Student: The target is the dimerisation/phosphoacceptor domain-containing protein of the signal transduction histidine kinase family, from Gluconobacter. Its sequence is: MLHPQELKDMSQDPALPPSSTDDSKAFRHDLRNALSPAMLCADILTSHSDESVRKHAGTIVEALEKALRLLKKPTSSQ

The starting binder is a nanobody, numbered sequentially along its chain: QVQLVESGGGLVQAGGSLRLSCAASGSISDFLYRGWYRQAPGKQRELVAAIANSGKELYADSVKGRFTLSRDNAKNTVYLQMNSLKPEDTAVYYCNVFSDDYYWGQGTQVTVSS

Predicted structure:
Amino acid sequence: MLHPQELKDMSQDPALPPSSTDDSKAFRHDLRNALSPAMLCADILTSHSDESVRKHAGTIVEALEKALRLLKKPTSSQ
Amino acid sequence: QVQLVESGGGLVQAGGSLRLSCAASGSISDFLYRGWYRQAPGKQRELVAAIANSGKELYADSVKGRFTLSRDNAKNTVYLQMNSLKPEDTAVYYCNVFSDDYYWGQGTQVTVSS
């Protein structure tokens, strides 16, 4: 008697899981990690020998710091 | 919460070497990178060297080739090996951990005499 196991495999619905809150935490974590190399490079450039480069790097650092702080706090839908 | 303790600073002649250590206590699982900054009198604090969670290392051009980061994750410790020291390396060296903000140690003085 050969009953294909494929019928049960095709009936596997994806289990539902994480809530939108869990997806938001995973997204924020991934985005923070993606921004980390940019932050490091900008931090290094704040000590560049060219004054114009230091100034622009400082602006980038400030913007990234703000973004990272926003990503730490959970967003309210209200 | 993270607490950072630096050690290994001191007085050294030009051309000499020092090894700085930074032991961290507490959780570091959400930190993006950790490293070393320095501040000389009258100057802004500048990043010297850092290591990201991925293991990638970045160095300021002024120290590249002379300074080397390493880490011991079991001890939650990052090291900065400073070779071929120059008088312009004289500064207070701060260990840091970065996440959404900077966390600082107390600083350790490095003085390089000519």

How does it sit on the target?

Tutor: It has no reliable placement, so its contacts can't be assigned. Every structure and outcome we discuss is computed, with nothing measured. Each variant is compared with the reference, the best design so far.

Student: What does D100V do, in the binder's CDR3?

Tutor: Predicted affinity decreases. Valine replaces an acid with a small hydrophobic branch, so the charge may be useful, though no partner can be identified.

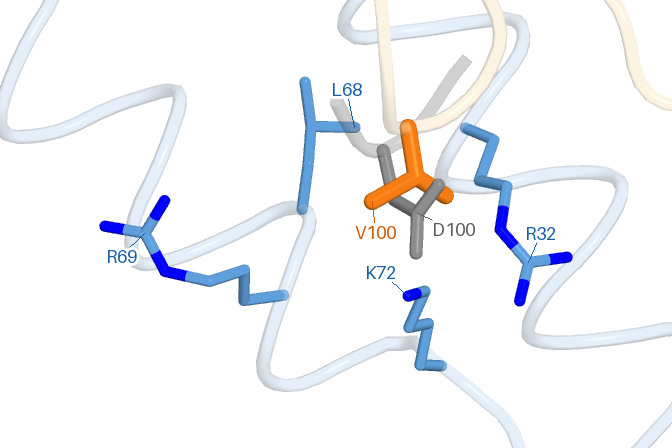
Binder mutation D100V, with the old side chain gray, the new one orange, and target R32, L68, R69 and K72 blue. In every panel, a dashed line is a polar contact in that particular model; only those that persist from model to model count as bonds in the text.

Student: And Y103G, at the end of that loop?

Tutor: It is expected to hurt. Glycine removes the ring and frees the backbone, which might loosen the loop.

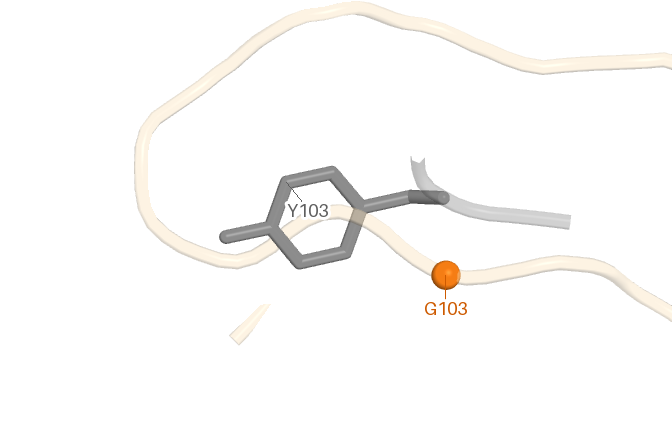
Binder mutation Y103G, with the old binder overlaid on the new pose and no target residue near enough to draw.

Student: What about Y102R next door?

Tutor: Trading this aromatic ring for a positive charge is predicted to be neutral. The starting design remains the reference.

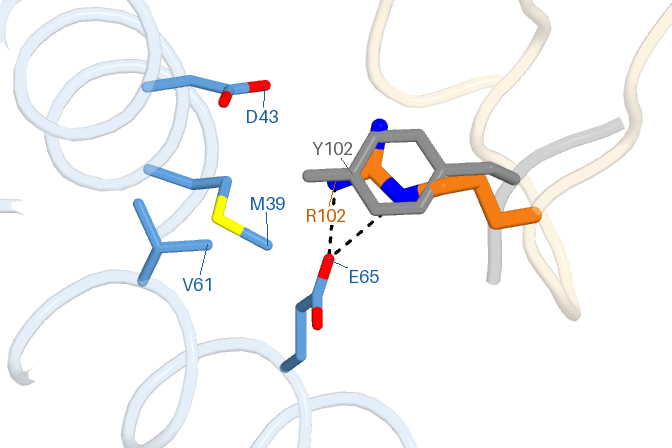
Binder mutation Y102R with target M39, D43, V61 and E65.

Student: Suppose the binder gains a ring through D100Y?

Tutor: It comes out about level. Since tyrosine is uncharged too, loss of charge alone can't explain the valine result.

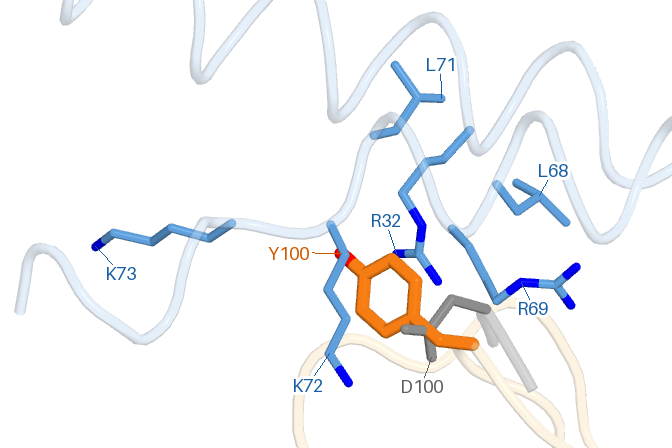
Binder mutation D100Y with target residues including R32, L68 and K72.

Student: How does Y102I fare?

Tutor: It is inferior by the score. Tyrosine and arginine both have long reach and polar ends, which isoleucine lacks, so those features may matter here.

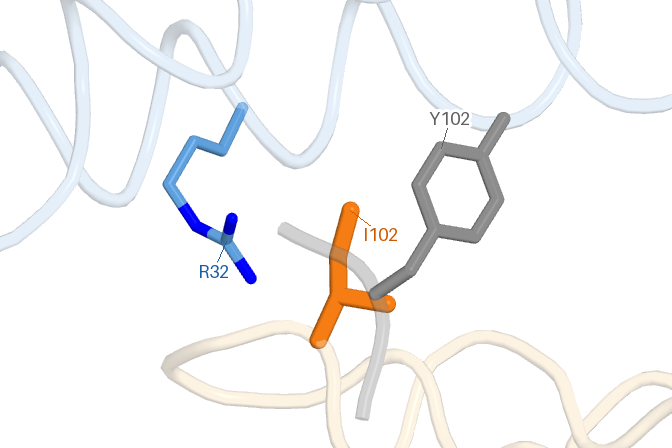
Binder mutation Y102I with target R32, the old binder overlaid on the new pose.

Student: What happens with F98V, also in CDR3?

Tutor: It comes out behind in the prediction. Valine is hydrophobic like phenylalanine, but may be too short for this position.

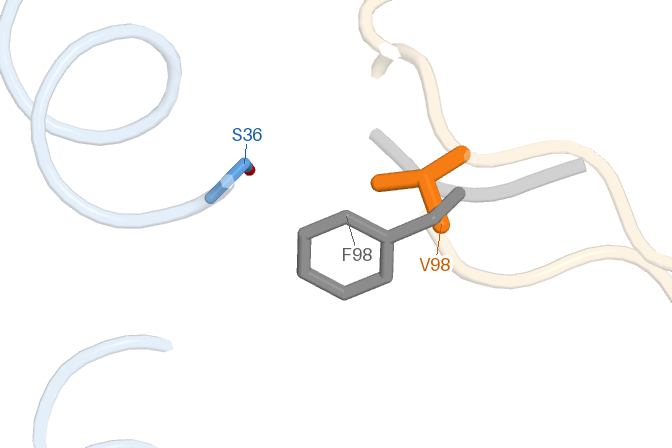
Binder mutation F98V with target S36, the old binder overlaid on the new pose.

Student: And reversing a charge with D100R?

Tutor: That is predicted to be deleterious. A positive charge may be unwelcome here, but the placement is too uncertain to show why.

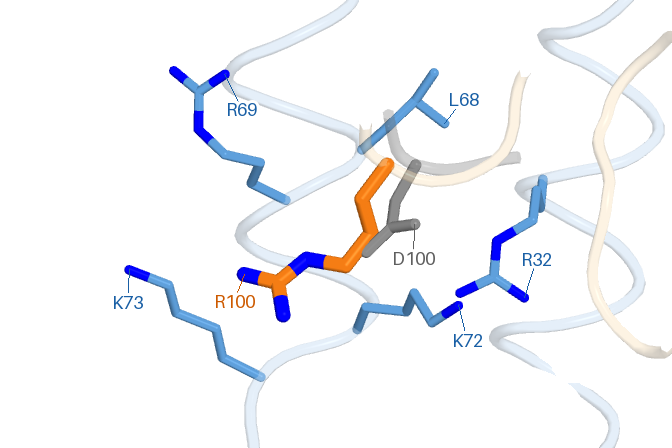
Binder mutation D100R with target R32, L68, R69, K72 and K73.

Student: What does L32K do in the binder's CDR1?

Tutor: Predicted affinity decreases. One possibility is that this side chain needs to be partly buried, which is costly for a charged lysine.

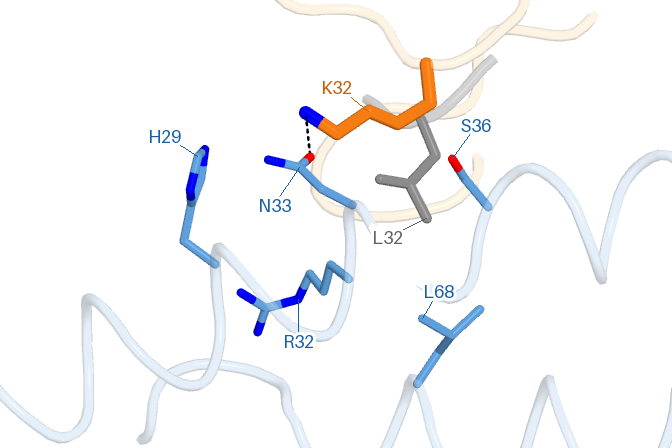
Binder mutation L32K with target H29, R32, N33, S36 and L68.

Student: Back in CDR3, how about F98I?

Tutor: It is expected to hurt, as valine is. Both branch close to the backbone, and both may lack the necessary reach.

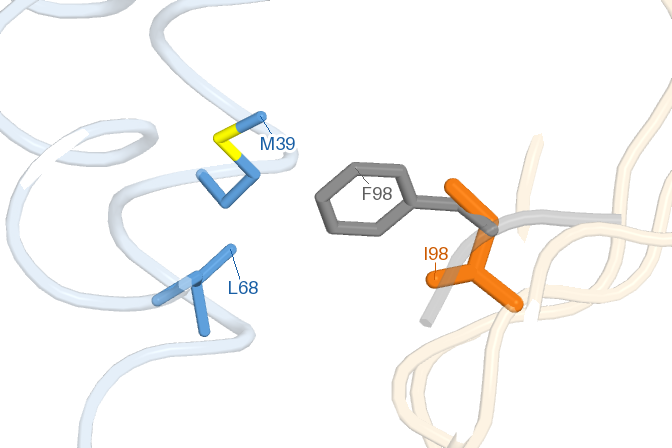
Binder mutation F98I with target M39 and L68.

Student: What comes of Y103L?

Tutor: The prediction is essentially unchanged, which suggests that the ring and its hydroxyl are dispensable.

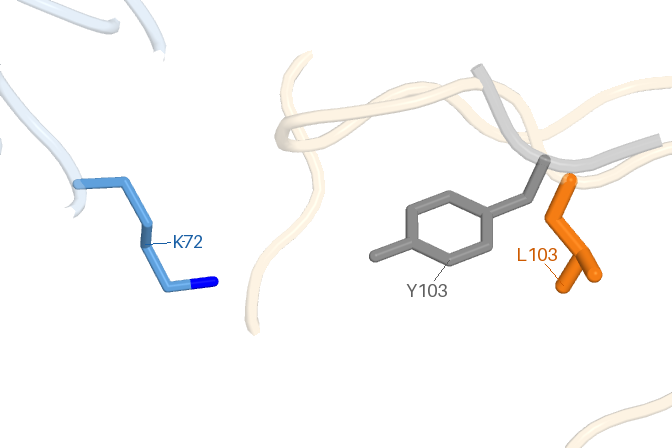
Binder mutation Y103L with target K72.

Student: And the smaller Y103V?

Tutor: It is also predicted to be neutral. Only glycine falls behind at this position, consistent with a need for some backbone restraint. None of the mutations so far is carried forward.

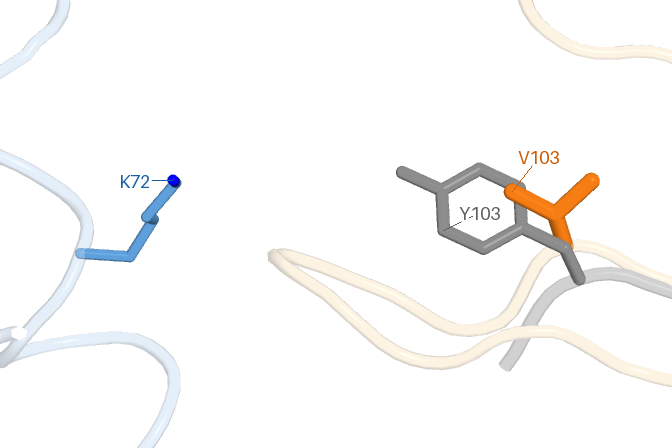
Binder mutation Y103V with target K72.

Student: What about S54T, in CDR2?

Tutor: The serine has no assignable contacts. With threonine, predicted affinity increases, and this variant becomes the reference. The binder now has a credible placement, although T54 only grazes target N33. That contact hardly explains the gain; perhaps the added methyl group steadies the loop.

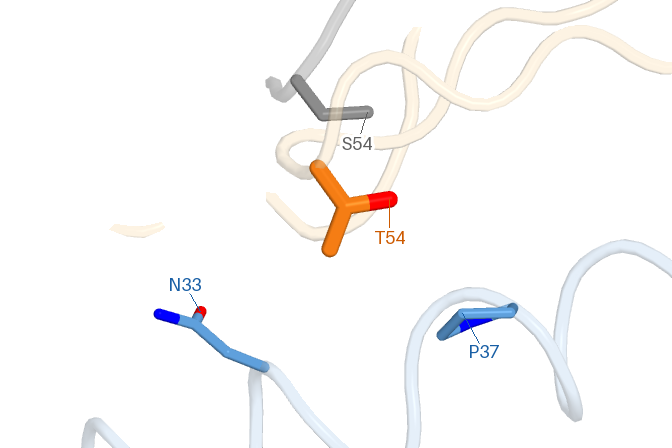
Binder mutation S54T with target N33 and P37.

Student: With T54 in place, what does L58I do?

Tutor: Binder L58, in CDR2, rests against target L40, C41 and I44, a hydrophobic patch on a helix. The variant comes out behind in the prediction. Isoleucine touches the same residues and binder A60 gains contact with target I44, but binder D30 loses a backbone hydrogen bond to target R32. The different branching may shift the binder enough to disturb CDR1.

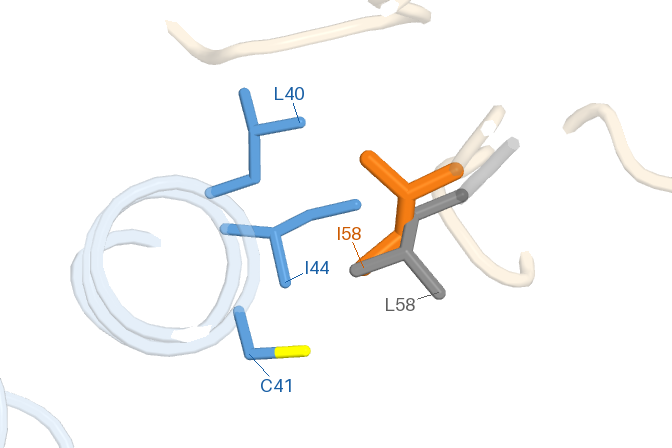
Binder mutation L58I with target L40, C41 and I44.

Student: And L58M, replacing the same leucine on that patch?

Tutor: It is predicted to be beneficial, making S54T/L58M the reference. Methionine keeps target L40, C41 and I44 and also reaches P37. Elsewhere, binder Y33 now meets target M39, while binder D100 stops packing against target K72. A longer, unbranched chain probably follows this hydrophobic surface better than either leucine or isoleucine.

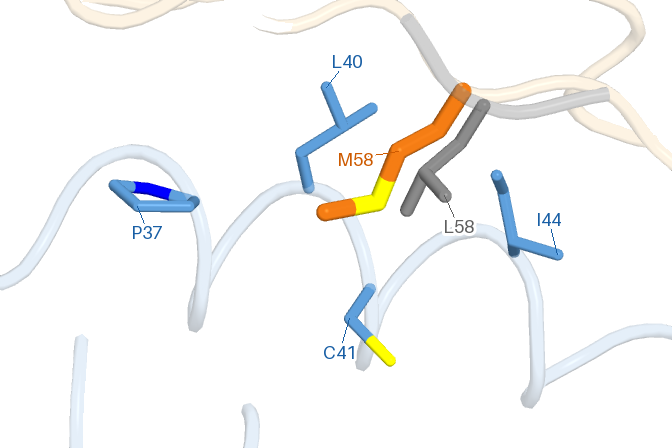
Binder mutation L58M with target P37, L40, C41 and I44.

Student: How does S99V in CDR3 turn out?

Tutor: Binder S99 only brushes target R32 and L68. Predicted affinity decreases sharply with valine. The new residue makes a backbone hydrogen bond to target R32, binder Y37 and Y102 gain hydrogen bonds to target D43 and E65 respectively, and D100 again touches target K72. However, binder N53 loses a hydrogen bond to target S36, and Y33 and Y102 no longer pack against target D43. The bulkier side chain seems to rearrange the interface, and the new bonds apparently don't repay the losses.

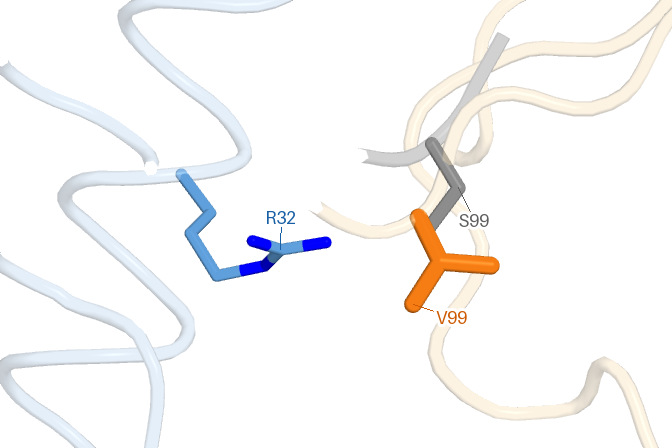
Binder mutation S99V with target R32.

Student: What about L32Y in CDR1?

Tutor: Binder L32 lies against target R32, S36 and L68, with a backbone hydrogen bond to S36. The variant is inferior by the score. Tyrosine retains only the contact with R32. Binder D30 and D100 lose their backbone hydrogen bond and salt bridge, respectively, to that arginine, and binder Y33 leaves target M39. The ring is probably too large for the space. Together with the lysine result, this suggests a preference for a compact hydrophobic residue.

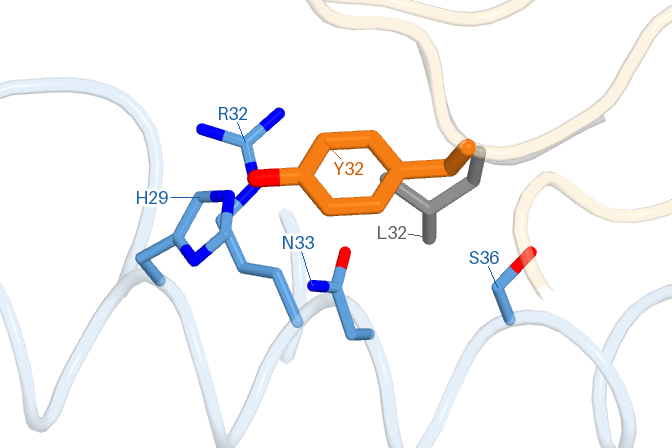
Binder mutation L32Y with target H29, R32, N33 and S36, the old binder overlaid on the new pose.

Student: And F98R in CDR3?

Tutor: Binder F98 sits against target M39 and L68. Arginine comes out ahead in the prediction and joins the reference. It keeps the M39 contact, gives up L68, and forms salt bridges with target D43 and E65. Binder D100 also gains a salt bridge with target K72. Arginine's long hydrocarbon stem probably preserves some packing while its charged tip reaches the acids, a combination that valine and isoleucine can't offer.

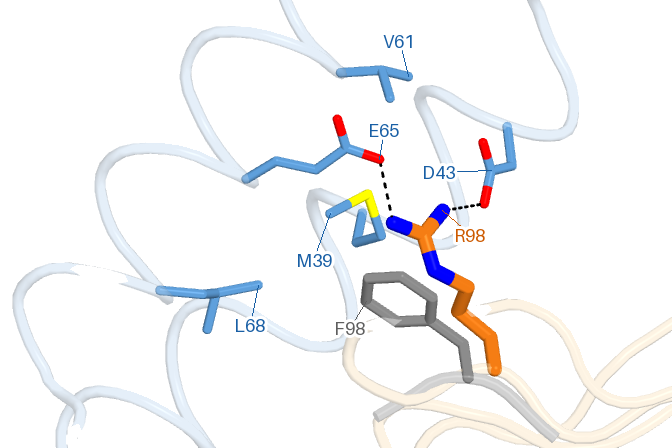
Binder mutation F98R with target M39, D43, V61, E65 and L68.

Student: What does Y102R do on this reference?

Tutor: Here binder Y102 leans on target D43 and hydrogen bonds to it. The mutation is now expected to hurt, although it is neutral in the starting design. R102 forms a salt bridge with D43, and there is new packing of binder R98 against target E65 and binder D100 against target L68 and R69. But the backbone hydrogen bonds from binder D30 to target R32 and from binder N53 to target S36 disappear, as does the contact of T54 with target P37. Drawing CDR3 closer may pull the other loops away.

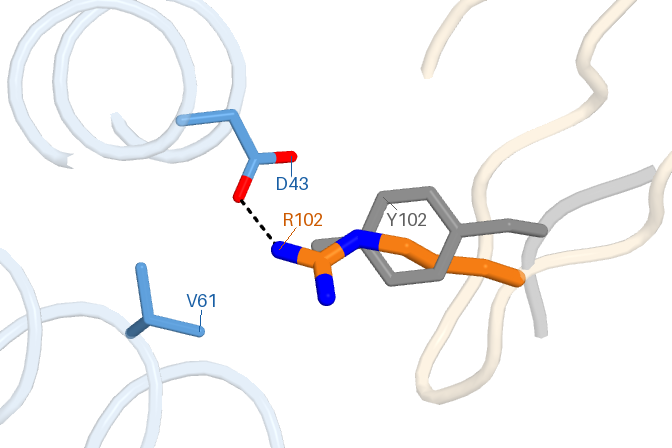
Binder mutation Y102R with target D43 and V61.

Student: Which design is best overall?

Tutor: S54T/L58M/F98R, which is far ahead of the start in the prediction and has a confidently modelled interface. Its sequence is: QVQLVESGGGLVQAGGSLRLSCAASGSISDFLYRGWYRQAPGKQRELVAAIANTGKEMYADSVKGRFTLSRDNAKNTVYLQMNSLKPEDTAVYYCNVRSDDYYWGQGTQVTVSS

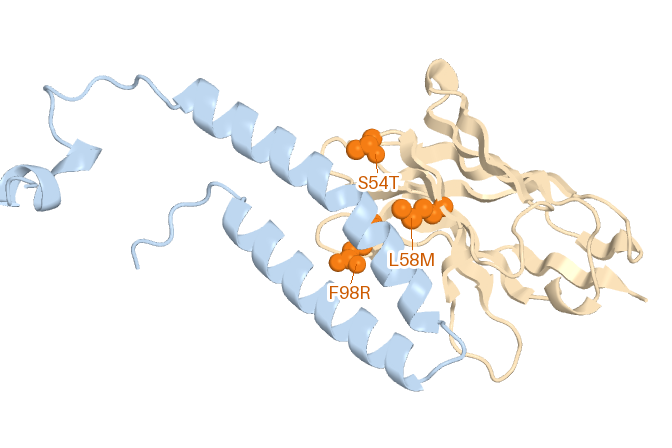
The final complex, with the target pale blue, the binder pale orange and the side chains changed by S54T/L58M/F98R as orange spheres.

Student: So what does this target want from a binder?

Tutor: The predictions favor covering its hydrophobic helical surface while pairing with the charges around it. A flexible methionine at binder position 58 spans target P37, L40, C41 and I44, helped by binder Y33, A50 and framework L47. A long, positive side chain at 98 suits target M39, D43 and E65. An acid at 100 pairs with target R32 and K72, and tyrosines at 33 and 102 hydrogen bond to target D43. Binder L32 and N53 hold target S36, and binder D30 holds target R32. Threonine is favored over serine at 54, though the reason is uncertain.

They disfavor lysine or tyrosine at binder position 32, isoleucine at 58 or 102, short branched residues at 98, valine or arginine at 100, glycine at 103, and especially valine in place of the small S99. A new hydrogen bond or salt bridge is not expected to help when it costs the binder its existing hydrogen bonds to target R32 or S36.